# Tuning a minibinder against a thioredoxin domain-containing protein

The target is a thioredoxin domain-containing protein from Gammaproteobacteria.

Target sequence: MKYMIVLLLALFSTLSIAQETAPFTPEQEKQIENLIHTALFNDPASPRIGAKHPKLTLVNFTDYNCPYCKQLDPMLEKIVQKYPDVAVIIKPLPFKGESSILAARIALTTWREHPQQFLALHEKLMQKRGYHTDDSIKQAQQKAGATPVTLDEKSMETIRTNLQLARLVGVQGTPATIIGDELIPGAVPWDTLEAVVKEKLAAANGG

Starting binder: EEEIYDYVDPEQMEEYLRARRNGGREEYRRYRRRRMLENLREFFGENRSPEEIIEALAELLGLDPDDQ

Co-folded model of the target and the binder:
């Protein structure tokens, strides 16, 4: 009687542990990786700069109020100017207050409604020293020749997805840049950024 | 909930640069993949099956899990 009760409890506990530790199969891991890859690289809601038919696409998680993001951004623009087969996807993570969110929403909505105006707006938003205000964002729009936009829930949905995607892929702060299979945290020096881009671009051409 | 930092983590930067110099990039990629899978379980709940997690992930991302 005593051993039968212990045996039944041990079997029950073993079954519970097995259910809690059920692993992803290799096919399921591939499916997860494909979903993440599509969300990173093939999201029409995320702005793109550079090549229209790239051989290498970078994903940059950024914030229009982040000083290191403002430092990195001109290097990314230099990359797409120097390497005509490279594109950069911009994914705002507006962590630095309400004006980060407003700038991101306006930039994302401008991409959706007036994609040709995005790059100029993005440049003006990044060139502002310090934190944005409502007035500085409006000035960035005016200097970029950007059409006024009406914000809706779509820009917030993109931001929420970006925040969750960043957490899932291990982005712990801004800026962070995915180049091929590497996540580069922060604003690395130009020589480091260029070396990684050249290496991954060469692999894409040779592969 | 984990917070997303609004600045670069210096330890993460040093770890990345070390991996590039020392040729440990494949081990670093495997570590990051393992962490991503762990993050999925933590994010969507440990009581869900792998299939339920994949469907929840696809829904979060606005994607069809069967078309990938």
């Amino acid at each position: 009687m005593k051993y039968m009760i212990v045996l039944l409890l041990a079997l029950f506990s073993t079954l519970s542990i097995a259910q809690e530790t059920a692993p992803f199969t290799p096919e399921q891991e591939k499916q997860i990786e494909n979903l993440i890859h599509t969300a990173l690289f093939n999201d029409p809601a995320s702005p793109r700069i550079g090549a229209k038919h790239p051989k290498l696409t970078l994903v940059n998680f950024t914030d229009y109020n982040c000083p290191y993001c403002k430092q990195l951004d001109p290097m990314l623009e230099k990359i797409v100017q120097k390497y005509p087969d490279v594109a950069v996807i911009i994914k705002p993570l507006p962590f630095k207050g309400e004006s980060s969110i407003l700038a991101a929403r306006i930039a994302l909505t401008t991409w959706r409604e007036h994609p040709q105006q995005f790059l100029a707006l993005h440049e003006k938003l990044m060139q502002k020293r310090g934190y944005h205000t409502d007035d500085s964002i409006k000035q960035a729009q005016q200097k970029a020749g950007a059409t006024p936009v009406t914000l809706d829930e779509k820009s917030m949905e993109t931001i929420r997805t970006n925040l969750q995607l960043a957490r899932l892929v291990g982005v712990q702060g801004t800026p962070a840049t995915i180049i091929g299979d590497e996540l580069i945290p922060g604003a690395v020096p130009w020589d480091t950024l260029e070396a990684v881009v050249k290496e991954k671009l060469a692999a894409a051409n040779g592969g | 909930e984990e917070e997303i930092y609004d600045y670069v983590d210096p330890e993460q930067m040093e770890e990345y640069l070390r991996a590039r110099r020392n040729g440990g990039r494949e081990e670093y990629r495997r570590y990051r993949r393992r962490r991503m899978l762990e993050n999925l379980r933590e994010f969507f709940g440990e009581n869900r099956s792998p299939e339920e997690i994949i469907e929840a992930l696809a829904e979060l991302l606005g994607l069809d899990p069967d078309d990938q």

All structures and outcomes here come from a computational model and have not been checked by experiment.

## 1. M36I, R41G and L57V

Together, M36I, R41G and L57V reduced predicted binding. Binder positions 36 and 57 both lost the target's I32: the new isoleucine met V169 instead, and the shorter valine kept only L35. Glycine at 41 gave up the target's F24. Thinner coverage of this hydrophobic patch probably contributed, and the starting design remained the parent.

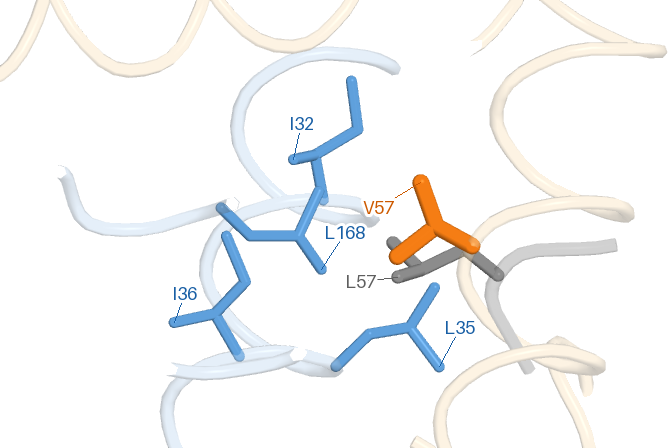
L57V near target I32, L35 and L168, with the old side chain gray, the new one orange and target residues blue. Each close-up shows one of several predicted models, with close polar atoms joined by dashes; only those that persist from model to model count as bonds in the text.

## 2. E1R, D6E and Q68R

The mutant carrying E1R, D6E and Q68R left predicted binding essentially unchanged. Binder position 1 had no stable contact either way. E6 traded a salt bridge to the target's K96 for packing against the target's Y68. At the binder's other end, the new arginine lost a hydrogen bond to target T38, suggesting that this bond was dispensable.

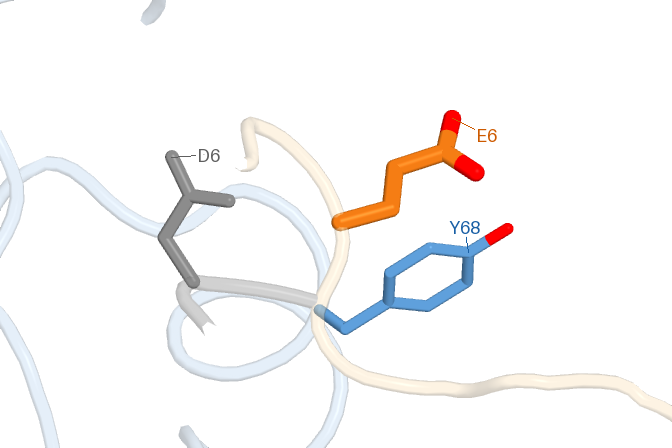
D6E beside target Y68, with the old binder overlaid on the new pose.

## 3. R29K and D64E

With R29K and D64E, predicted binding stayed about the same. Lysine preserved the binder's positive charge and salt bridge to target D181, although it lay near the target's like-charged K200. Either acid at binder position 64 only grazed target L35.

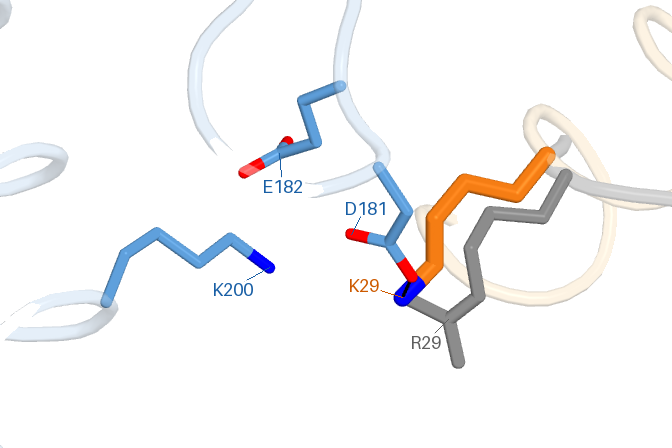
R29K with target D181, E182 and K200.

## 4. R25V and N39Y

R25V and N39Y improved predicted binding, and this mutant became the parent. The binder's R25 had formed salt bridges with target E182 and E199, but also sat near the positive K200. Valine simply rested against E182. On the same helix, tyrosine replaced a hydrogen bond to the backbone of target R167 with packing against that residue, while keeping L168. Less repulsion or a broader contact surface could account for the gain.

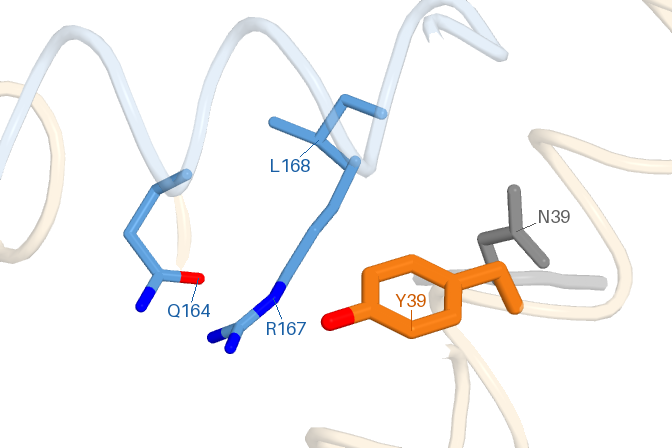
N39Y with target Q164, R167 and L168.

## 5. R32E, F43L and L57R

Combining R32E, F43L and L57R sharply reduced predicted binding. The model could no longer place the binder reliably, so the parent's contacts are the only guide. Binder L57 had nestled against target I32, L35 and L168, where a charged arginine would be costly to bury. R32 had hydrogen-bonded to the backbones of target V169 and D181, which glutamate is ill-suited to do. F43 had hardly reached the target.

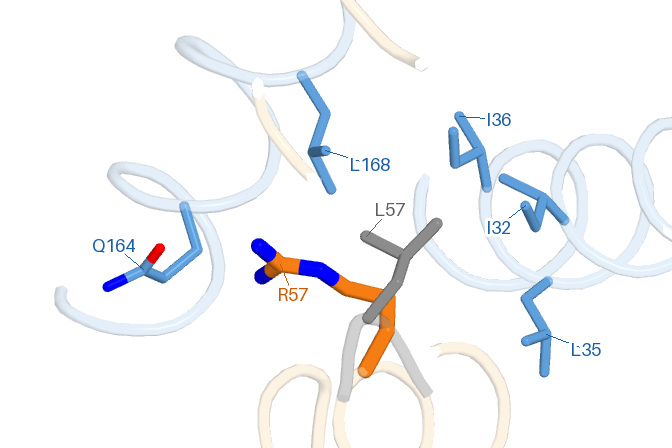
L57R with target I32, L35 and L168.

## 6. Y5S and Y39W

Y5S and Y39W made no real difference to predicted binding. Binder position 5 hydrogen-bonded to target Q172 backbone to backbone, which serine could do equally well. Tryptophan at 39 covered target R167 and L168 as tyrosine had.

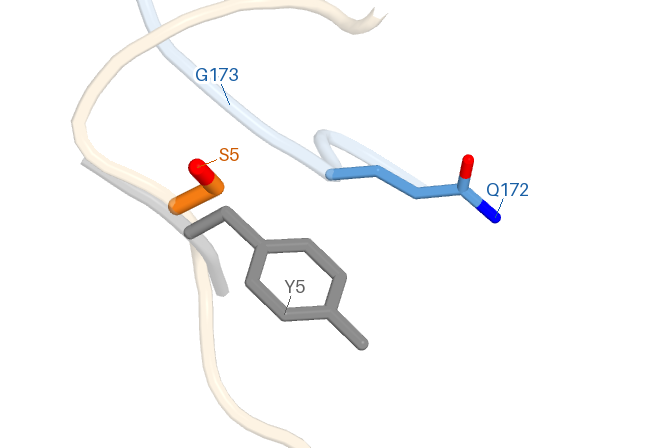
Y5S beside target Q172 and G173.

## 7. E2Q and R29Y

The pairing of E2Q and R29Y was predicted to diminish binding. Binder position 2 had no lasting contact before or after. Tyrosine at 29 lay against target E182 and L183 and hydrogen-bonded to the L183 backbone, but lost the D181 salt bridge. Since lysine had been tolerated here, the missing positive charge was the likely cause.

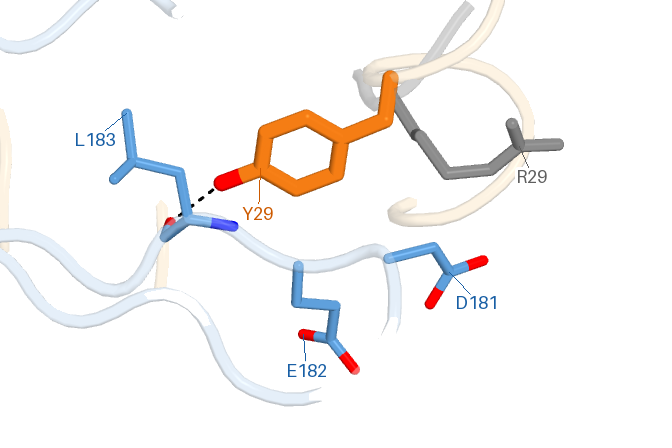
R29Y with target D181, E182 and L183.

## 8. R20Y, R48E and S49E

Predicted binding fell with R20Y, R48E and S49E. The binder's R20 had paired with target E182 and E199 and leaned on V196, whereas tyrosine held no stable contact. Positions 48 and 49 had only brushed the target. The pose also shifted, and binder V8 left target P185 and G186, plausibly because the arginine anchor was gone.

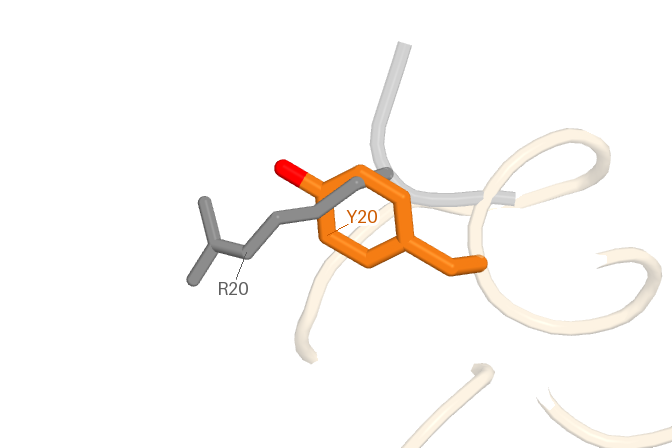
R20Y, with the old binder overlaid on the new pose and no target residue close enough to draw.

## 9. D6W, Q12T and L61I

A mutant with D6W, Q12T and L61I also reduced predicted binding. The binder's W6 exchanged the salt bridge to target K96 for packing on F95, Q172 and G173, while T12 left Q172 for P185. Isoleucine at 61, which branches closer to the backbone than leucine, kept target L35 and A39 but lost I36 and L165. Any of these could have contributed.

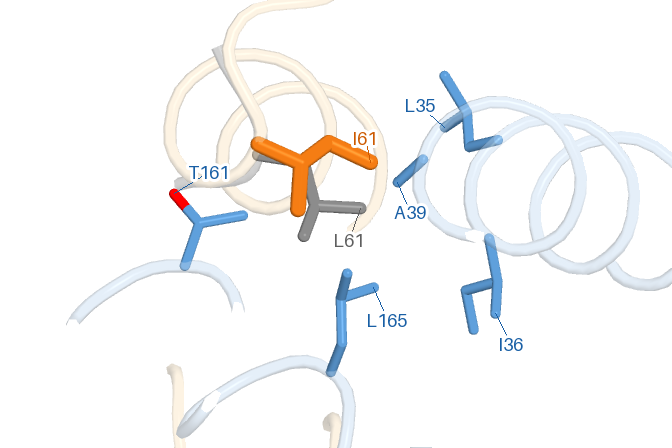
L61I with target L35, I36, A39 and L165.

## 10. E51G and L63I

After E51G and L63I, predicted binding was about level with the parent's. Glycine removed the binder's hydrogen bond to target Q28, while isoleucine kept target L35 and T38 and added A39. Either the hydrogen bond mattered little or the changes offset each other.

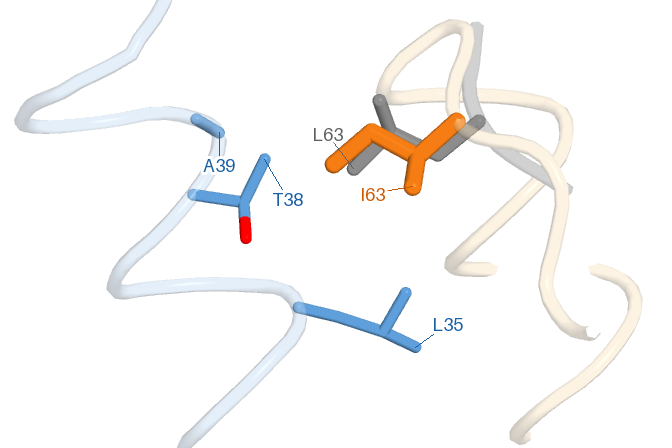
L63I with target L35, T38 and A39.

## 11. I4V and D6E

I4V and D6E left predicted binding much as it was. The binder's smaller V4 touched target Q172 in place of F95, A166 and R167. This time E6 retained the salt bridge to target K96, along with backbone hydrogen bonding to T174. The binder's N-terminal loop seemed able to rearrange at little cost.

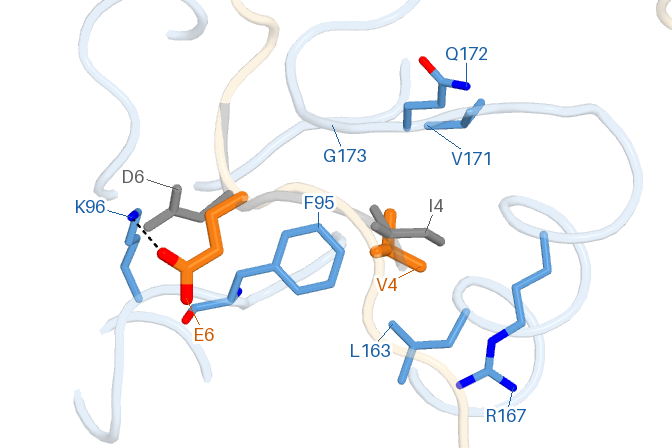
D6E and I4V with target F95, K96, R167 and Q172.

## 12. Y7F, Q12N and L63Y

The model predicted diminished binding for Y7F, Q12N and L63Y. Either ring at binder position 7 only skimmed the target. N12 kept a hydrogen bond to target Q172 but no longer packed against it. The bulkier Y63 still met target L35 and T38, although binder Q68 lost both. These small changes did not reveal a clear cause.

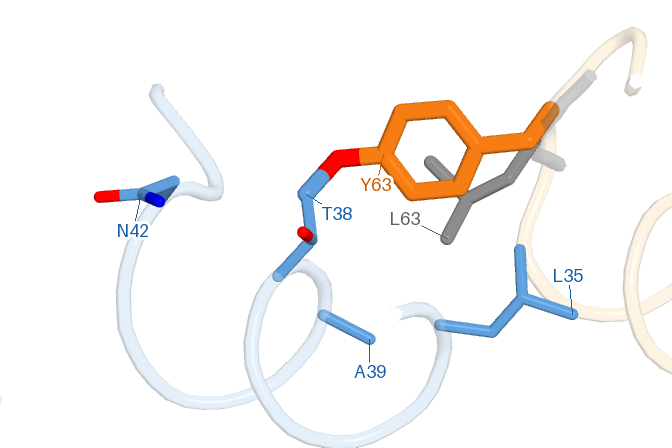
L63Y with target L35, T38, A39 and N42.

## 13. I4Y, R32D and F43T

Predicted binding was roughly unchanged by I4Y, R32D and F43T. The binder's Y4 kept only target R167, while its neighbor Y5 picked up L93, L163 and A166. Neither D32 nor T43 held on to the target. Tolerance of an acid at 32 and a smaller residue at 43 pointed toward L57R as the main problem in mutant 5, though that mutation was never tested alone.

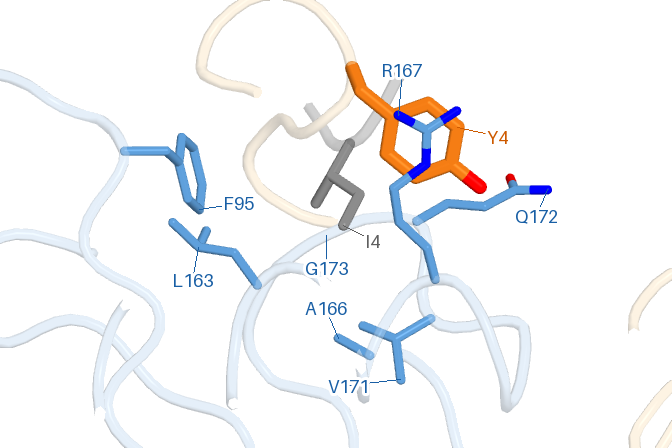
I4Y with target F95, A166 and R167.

## 14. Q12L, M13I and L40I

The combination of Q12L, M13I and L40I was predicted to boost binding, making it the new parent. Binder L12 gave up a hydrogen bond to target Q172 but packed against both Q172 and P185. I13 kept target G186 and released V188, which binder Y16 now touched, while L17 reached P189. I40 moved from target I32 to F24, retaining L168. A better nonpolar fit of the first helix along the target's P185–P189 loop may explain the gain, though no mutation was isolated.

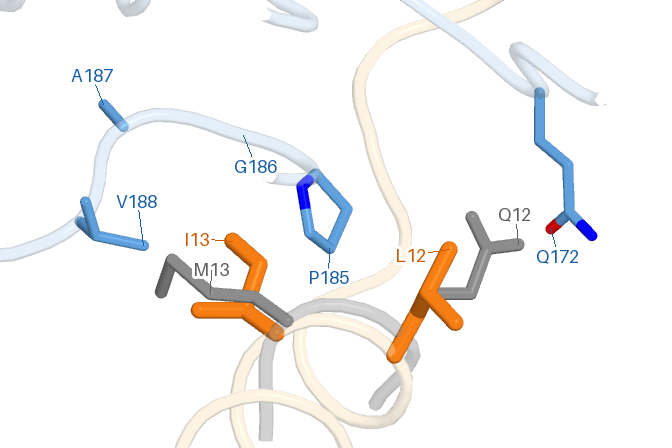
M13I and Q12L with target Q172, P185, G186 and V188.

## 15. E11D, Y39N and E51D

E11D, Y39N and E51D had little net effect on predicted binding. Binder position 11 stayed clear of the target, and D51 preserved the hydrogen bond to target Q28. The restored N39 hydrogen-bonded to the backbones of target R167 and L168. This hinted that R25V mattered more than N39Y in mutant 4, although the surrounding sequence now differed.

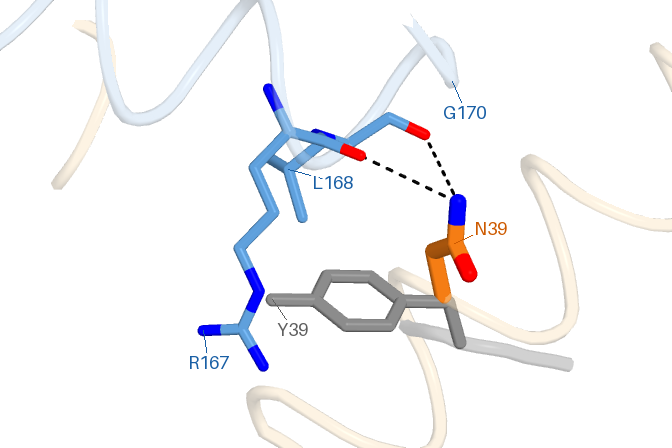
Y39N with target R167, L168 and G170.

## 16. F43E and I54V

Predicted binding held about steady with F43E and I54V. Binder position 43 had no stable contact in either form. Valine at 54 lost target Q28 but kept Q31 and I32, apparently enough to preserve the packing.

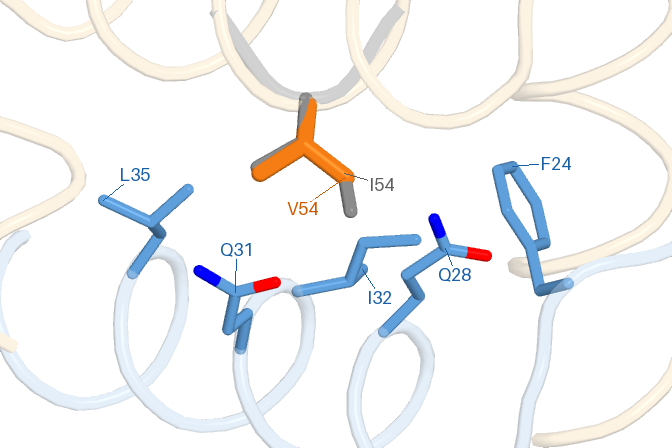
I54V with target Q28, Q31 and I32.

## 17. R20L and L61I

R20L with L61I reduced predicted binding. The binder's L20 still touched target V196 but could not form salt bridges with E182 and E199. I61 kept target L35 and A39 and added L165, while binder L57 lost L35. The missing salt bridges seemed the likelier cause, although L61I had also appeared in the unfavorable mutant 9.

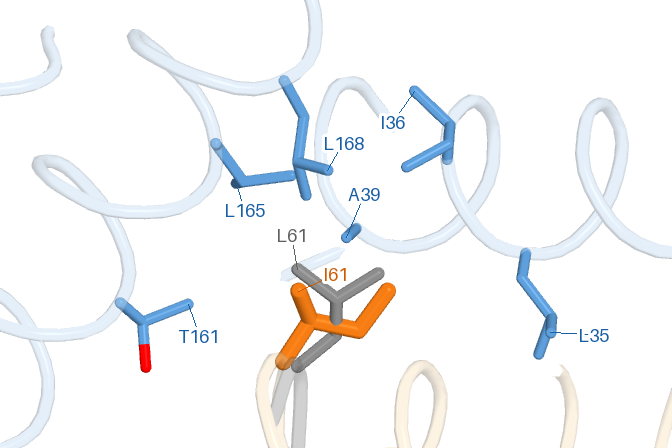
L61I with target L35, A39 and L165.

## What the target favors

Mutant 14 was the best design overall. It carried R25V, N39Y, Q12L, M13I and L40I, with a confidently modelled interface and improved predicted binding over the start.

Final binder: EEEIYDYVDPELIEEYLRARRNGGVEEYRRYRRRRMLEYIREFFGENRSPEEIIEALAELLGLDPDDQ

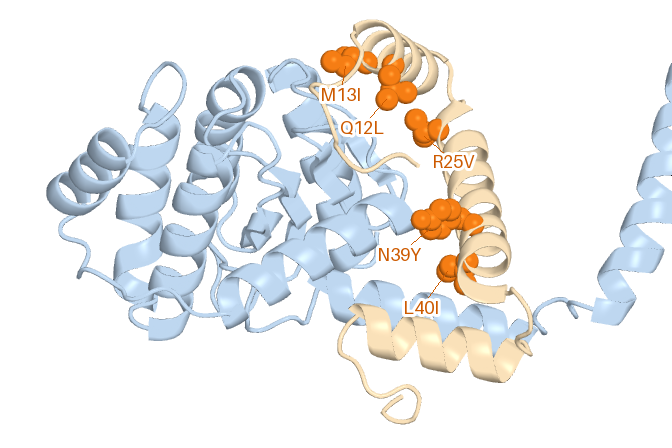
The final complex, with the target pale blue, the binder pale orange and side chains that differ from the start as orange spheres.

The predictions favor nonpolar coverage of two target surfaces. The patch around F24, I32, L35, A39 and L168 suits aliphatic side chains at binder positions 37, 40, 54, 57, 61 and 63, with leucine the safest choice at 57 and 61. The P185–P189 loop suits the binder's V8, L12, I13, Y16 and L17.

The target's acidic D181, E182 and E199 call for well-placed positive charge: arginine at binder position 20, and arginine or lysine at 29. At 25, the best design used valine in place of an arginine that had approached target K200. Binder positions 39, 43 and 51 accepted varied side chains.

The changes to avoid, judging from mutants with several mutations at once, are a charged or smaller residue at binder position 57, a short polar one at 12, and neutral replacements at 20 or 29.